Mutating a minibinder against Split-Soret cytochrome c

The target is Split-Soret cytochrome c from Desulfovibrio.

Target sequence: MLPDRRALLGGLGGLAIGGAVAGLTGSLARAGTGSGAAETQRFTRFSQQGGDFSWTPRKLDPDECAPVAYDGFWHNLNACGYGAFYSIVGMMAEKYGAPYDQFPFSMLAVNEGGIIGWGTICGALYGAAAAFALFWNREECSPMVNELFLWYESAQLPVYDPGSAARAFVGPLPANAPGSVLCHVSVSKWCHDFNKKADSNELGERCARLTVDVSRKAIEILNAKIAQGKAYKGAFSVQAAVVQCAVCHAAGKESDIQKSKMDCTPCHSGNPHLGDKFKKHP

Starting binder sequence: VSTAYLRFERKFYGALWKGSRRRSGGADYVKRELDAAYAEARARGDEDVDEEVYREFLRIFRRLASRLD

This is the structural model for those sequences.
Amino acid sequence: MLPDRRALLGGLGGLAIGGAVAGLTGSLARAGTGSGAAETQRFTRFSQQGGDFSWTPRKLDPDECAPVAYDGFWHNLNACGYGAFYSIVGMMAEKYGAPYDQFPFSMLAVNEGGIIGWGTICGALYGAAAAFALFWNREECSPMVNELFLWYESAQLPVYDPGSAARAFVGPLPANAPGSVLCHVSVSKWCHDFNKKADSNELGERCARLTVDVSRKAIEILNAKIAQGKAYKGAFSVQAAVVQCAVCHAAGKESDIQKSKMDCTPCHSGNPHLGDKFKKHP
Amino acid sequence: VSTAYLRFERKFYGALWKGSRRRSGGADYVKRELDAAYAEARARGDEDVDEEVYREFLRIFRRLASRLD
């Protein structure tokens, strides 16, 4: 009897070299002799056709991918970035082979603990965003990422429960909103709210289950983007907390924050102009 | 997969998580917990947690040991 958990790398092989990467032939070099021709050649030599995106995204079943994200988290303790990314691109590789099976999946393990324990961007969010970016340029990824990240800050997580297959803790876990896309804030808030230590099995299990929740949401977004193409808008609106800060920090006003999307309140308590900001930091 | 196997697996991955949080001695901690979990399983007579299963998890541990400090 062979556990499903061990087939991940052997059967997916990146050993075959995929098809030729389309070069600069044709349209990109037509500018000819103007300034910047050498720069254009340097930065387009390894580009793929259509603005660096030649891989075709594939629809996936979130229910099928959920246990793969969970197992990916625990595989070699690669954690949340690997788990989320593999549940998307790795599942495409398993189902369709090349080119997806040529991706060096182990590079996503670097996203552990908000990148090697620094507590920065949630690794699961990074892994999902990286998966989107394999298929769509920044402009088309923006509504996908905005929907995913907004959802993450406010969703009650974790939801997924592997049941008796749980690796660190069997049973229900309490849920709260992460409050931030930053791993440090998300983890710290959960541990604080539920009186759990950072080395507790409950936190380890929460991180694994949360990875699945992100993967499922990302796959829903992936499928919707495939179905709608450029018409995809994403479910995003600027949060009330950010809108309230923007009353003063909007374009043409004090300390303009035109592009800010992250919830301000995990780091800014009260009115920062009227009191001590960062005092009694959590 | 049996309840006994899942219990053993859970002890290993729980230890792996805890060991990964230690500033030092994480590899030694995980190895001790793996061996203790195996001893407990043998004492209970868990037929599904045999030497072959122990070697499987030991192989996983050895692959990760340098990362556990």

Every structure and change in binding described here is a computer prediction, not a measurement.

Q: Round 1 makes the mutation L64V in the binder's third helix. How does it compare with the starting design?

A: It is predicted to bind better and becomes the incumbent, the design that new mutations build on. Val64 rests against target Asn76, as leucine did, while binder Arg67 gains a hydrogen bond to target Asn78. The shorter side chain may let the helix fit this loop more closely.

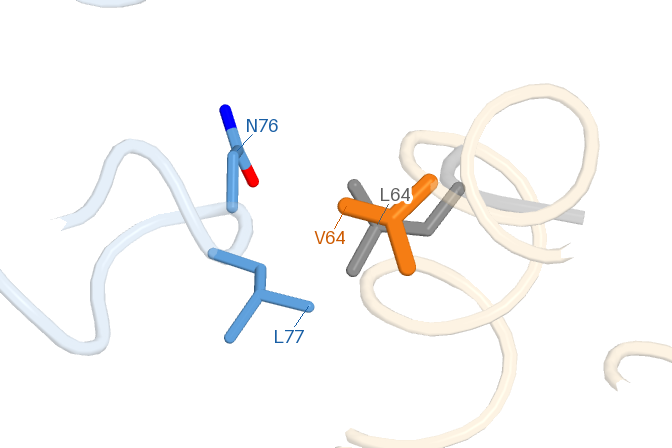
L64V beside target Asn76 and Leu77, with the old side chain gray, the new one orange and target residues blue. These views use one predicted model apiece and draw its polar contacts as dashes; the text goes by what most predictions agree on, which may be fewer bonds.

Q: In round 2, G14A adds a methyl group to the first helix. What follows?

A: Predicted binding is weaker, so Gly14 stays. Glycine only grazes target Arg167 and Asn201, and alanine adds a faint contact with Ala168. There may be little room here for a side chain.

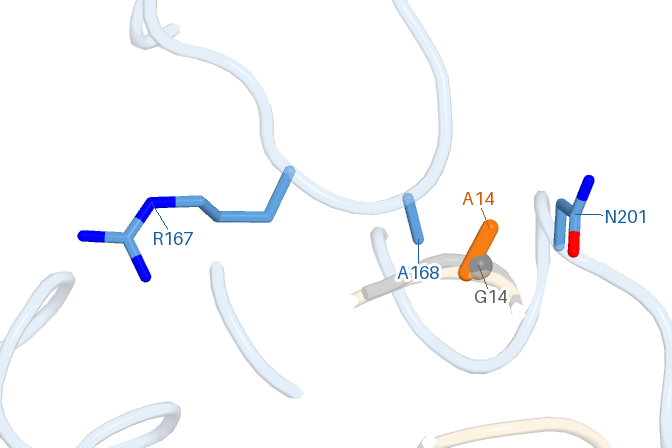
G14A with target Arg167, Ala168 and Asn201.

Q: What does R67Q, in the third helix, do in round 3?

A: It scores about level with the incumbent and is not kept. Arg67 hydrogen-bonds to target Asn78 and the backbone of Asn76, whereas glutamine merely brushes Asn76. Those bonds appear dispensable, at least with a polar replacement.

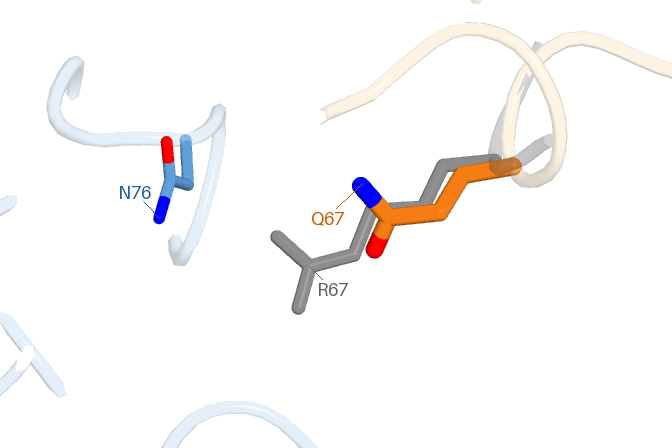
R67Q near target Asn76, with the old binder laid onto the new pose.

Q: Round 4 puts a charge in the first helix with L16E. How does it fare?

A: It scores far below the incumbent. Leu16 makes a hydrophobic contact with target Leu77, but the glutamate variant cannot be placed reliably on the target, so its contacts are unknown. A carboxylate is probably a poor partner for that nonpolar side chain.

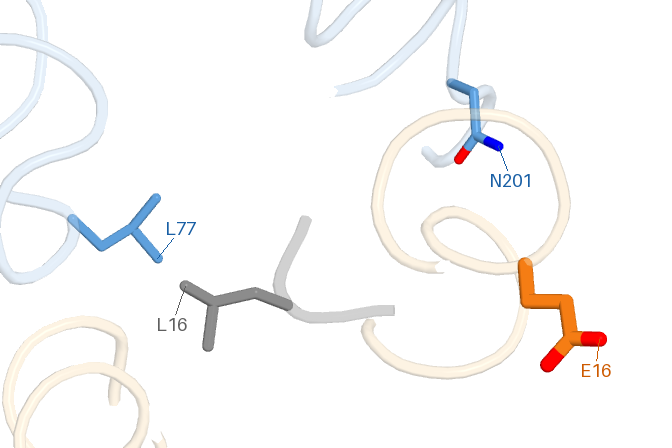
L16E near target Leu77 and Asn201, with the variant laid onto the earlier design's pose.

Q: Round 5 tries Y13M, also in the first helix. What is the effect?

A: Predicted binding is much weaker. Methionine lies against target Trp74 and Arg167 just as tyrosine does, so the partners alone do not explain the loss. A flat aromatic ring may fit their indole and guanidinium groups better than a flexible chain.

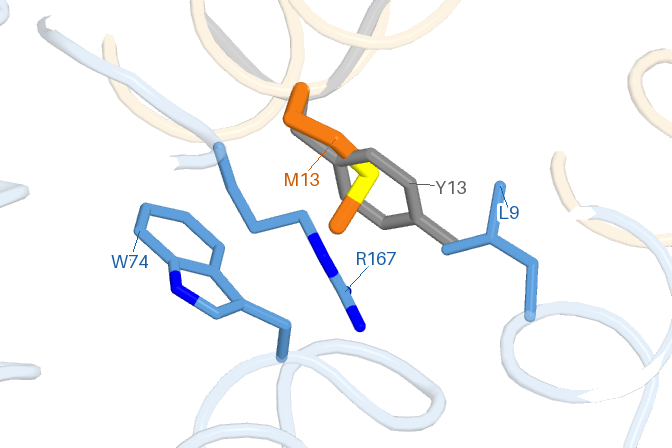
Y13M with target Leu9, Trp74 and Arg167, the old binder superimposed on the new pose.

Q: What happens in round 6, when S20F places a ring on the first helix?

A: The variant is predicted to bind far worse. Ser20 hardly reaches target Leu77, while phenylalanine presses against Leu77 and Glu112, and binder Arg21 loses its salt bridge to Glu112. The ring plausibly crowds this charged pair.

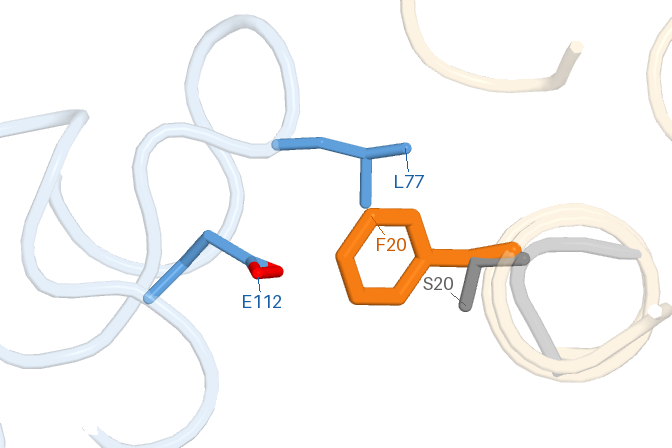
S20F beside target Leu77 and Glu112.

Q: Round 7 returns to the third helix with R67L. How does leucine do?

A: It scores below the incumbent. Arginine's hydrogen bonds to target Asn76 and Asn78 give way to a glancing contact with Asn76. Glutamine loses the same bonds without penalty, so the likelier cause is a nonpolar side chain beside these polar residues.

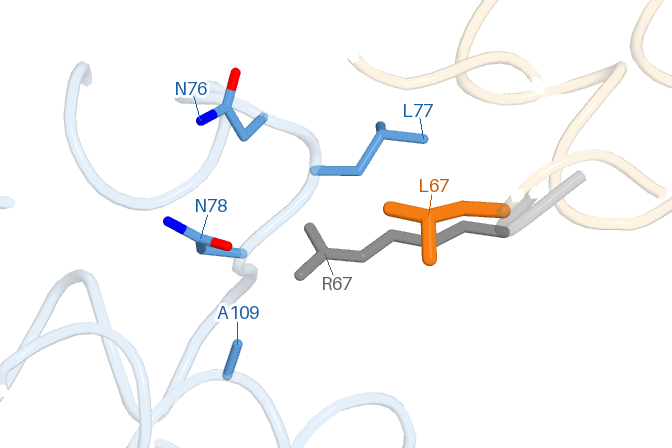
R67L with target Asn76, Leu77, Asn78 and Ala109.

Q: And R67F, at the same position, in round 8?

A: This is also predicted to bind worse, and Arg67 remains. Phenylalanine gives up the hydrogen bonds and leans on target Glu112, an unpromising partner for a hydrophobic ring. Together, the substitutions suggest that position 67 prefers a polar residue.

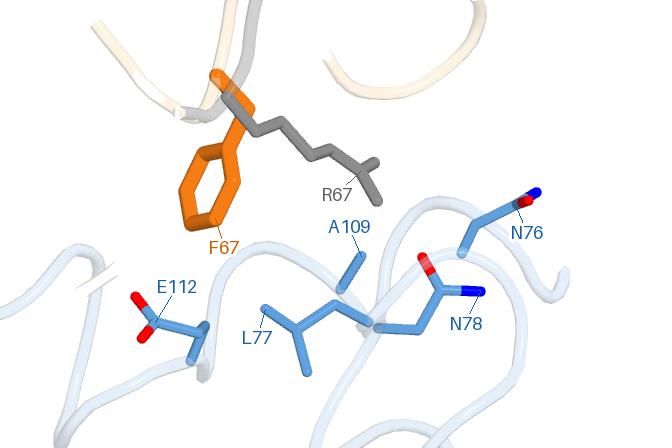
R67F with target Asn76, Leu77, Asn78, Ala109 and Glu112.

Q: Round 9 exchanges one aromatic for another in the first helix, W17F. What is the result?

A: Predicted binding is far weaker. Phenylalanine still meets target Trp74, Asp199, Leu203 and Gly204, but lacks the ring NH that bonds to the Ser200 backbone. Binder Lys18 trades its hydrogen bond to the Asp199 backbone for simple contact, and binder Arg21 swaps its Glu112 salt bridge for a bond to the backbone of target Ala198. Tryptophan's size and NH seem to anchor this stretch.

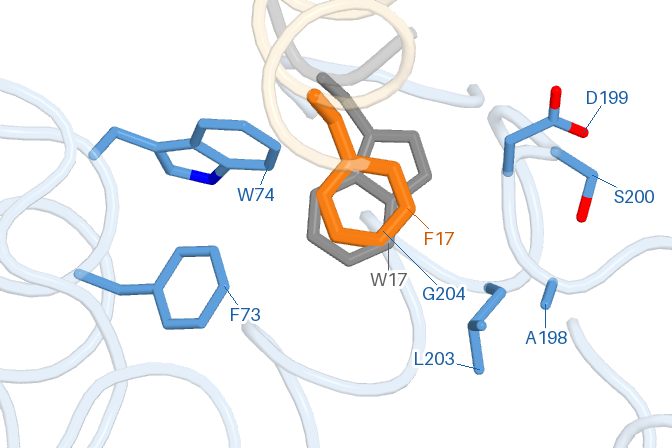
W17F among target Phe73, Trp74, Ala198, Asp199, Ser200, Leu203 and Gly204.

Q: How does S20L, in the first helix, compare in round 10?

A: It scores below the incumbent, which keeps Ser20. A light touch on target Leu77 becomes one on Glu112. Elsewhere, binder Tyr13 and Trp17 gain hydrogen bonds to target Arg167 and the Ala198 backbone respectively, and binder Val64 reaches Leu77. These gains do not explain the drop, though both mutations at position 20 suggest that hydrophobic bulk is unwelcome.

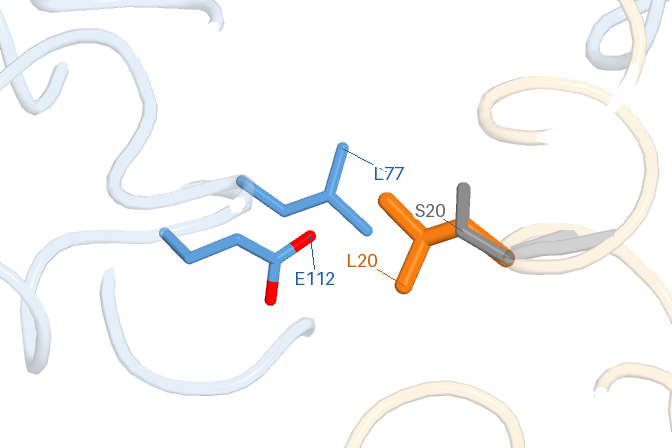
S20L next to target Leu77 and Glu112.

Q: Round 11 removes a charge from the first helix with E9M. What does that do?

A: Predicted binding is stronger, and E9M joins L64V in the incumbent. Methionine gives up glutamate's salt bridge to target Arg167 but still lies against that residue. Binder Tyr13 now hydrogen-bonds to Arg167, and binder Trp17 to the backbone of target Ala198. Since those bonds also appear with S20L, they do not guarantee a gain; nonpolar contact along the arginine's long side chain may contribute.

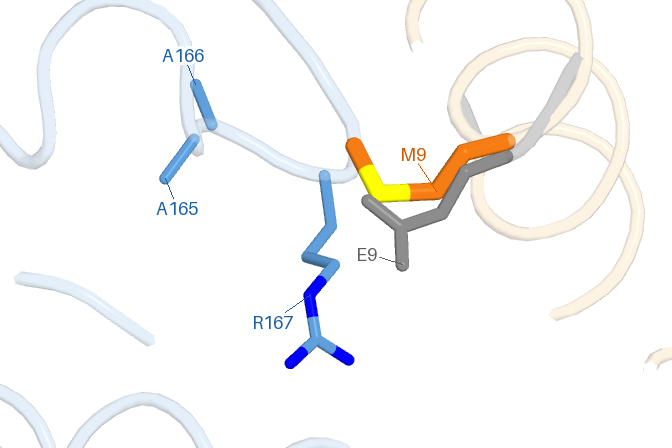
E9M with target Ala165, Ala166 and Arg167.

Q: In round 12, Y13W enlarges a ring in the first helix. How does it score?

A: Below the incumbent, so Tyr13 is retained. Tryptophan keeps contact with target Trp74 and Arg167 but loses the hydrogen bond to Arg167, and binder Trp17 loses its bond to target Ala198. With methionine also disfavored, tyrosine's particular shape seems to suit this spot.

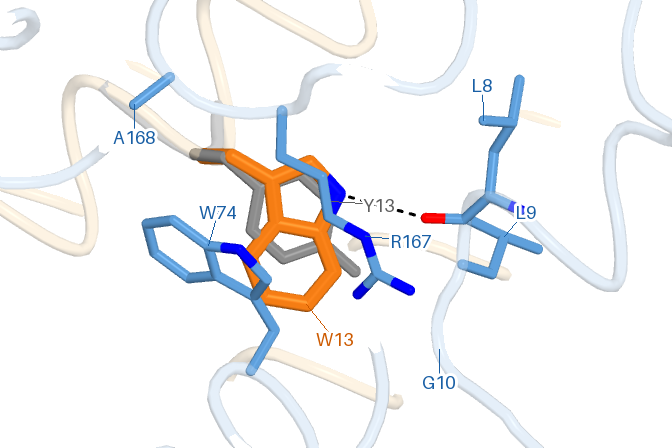
Y13W near target residues including Trp74, Arg167 and Ala168, with the old binder laid onto the new pose.

Q: Round 13 shortens a side chain in the third helix, E52D. What is the outcome?

A: Predicted binding is essentially unchanged, and Glu52 stays. Neither acid makes lasting contact with the target, and the charge is the same.

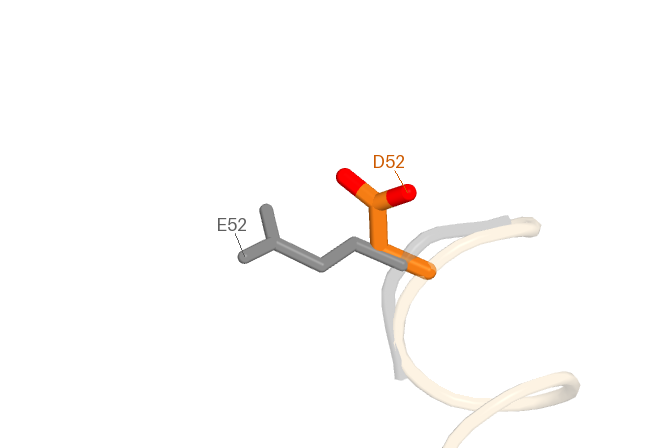
E52D, with no target residue near enough to draw.

Q: What comes of L6Q, early in the first helix, in round 14?

A: It roughly ties with the incumbent and is not carried forward. Leucine skims target Ser164, whereas glutamine sits against it and hydrogen-bonds to its backbone. The new bond may only repay the cost of taking polar groups out of water.

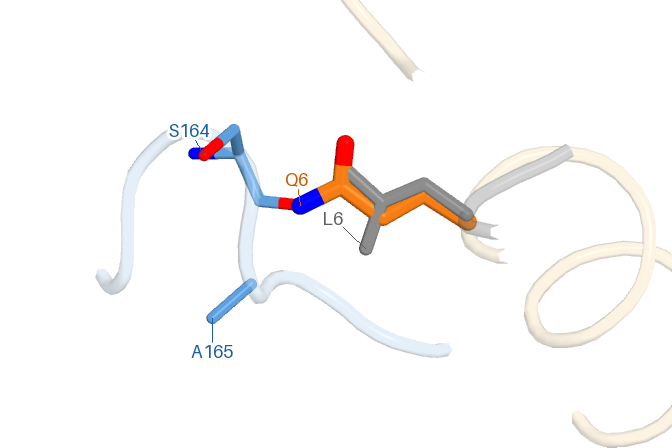
L6Q beside target Ser164 and Ala165.

Q: Round 15 adds a positive charge to the third helix with I60K. How does it fare?

A: The variant is predicted to bind better and becomes the incumbent. Neither isoleucine nor lysine touches the target consistently, and binder Tyr13 loses its hydrogen bond to target Arg167. The contacts leave this gain unexplained.

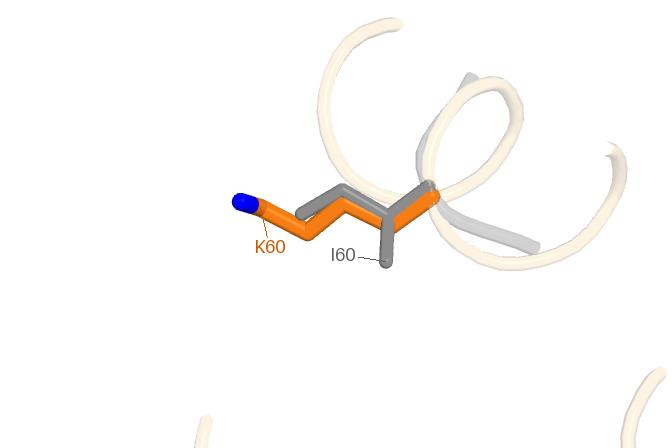
I60K, with no target residue close enough to be shown.

The best design overall carries E9M, I60K and L64V. It is predicted to bind far better than the starting design, and its interface is modelled with confidence.

Final binder sequence: VSTAYLRFMRKFYGALWKGSRRRSGGADYVKRELDAAYAEARARGDEDVDEEVYREFLRKFRRVASRLD

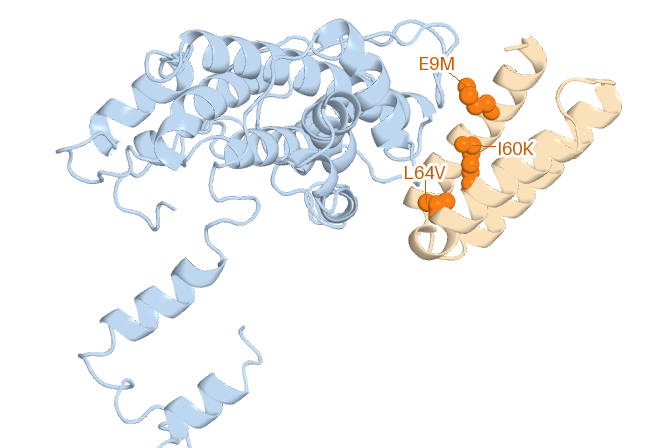
The final complex, with the target pale blue, the binder pale orange and the side chains that differ from the start as orange spheres.

The predictions favor a binder whose first helix carries most of the interface. They prefer tryptophan at 17, lying against target Trp74, Leu203 and Gly204 and bonding to nearby backbone; tyrosine at 13, against Trp74 and Arg167; and hydrophobic leucine at 16, against Leu77. At 9, methionine is preferred to glutamate beside target Arg167. Binder Arg10 and Lys18 bond to target backbone and Arg21 pairs with target Glu112, though these positions are untested by mutation.

On the third helix, the predictions favor compact valine at 64 and a polar residue at 67, both beside target Asn76, plus lysine at 60 for unclear reasons. They disfavor enlarging Gly14, placing an acid at 16, exchanging the rings at 13 or 17, and putting bulky hydrophobic side chains at 20 or 67.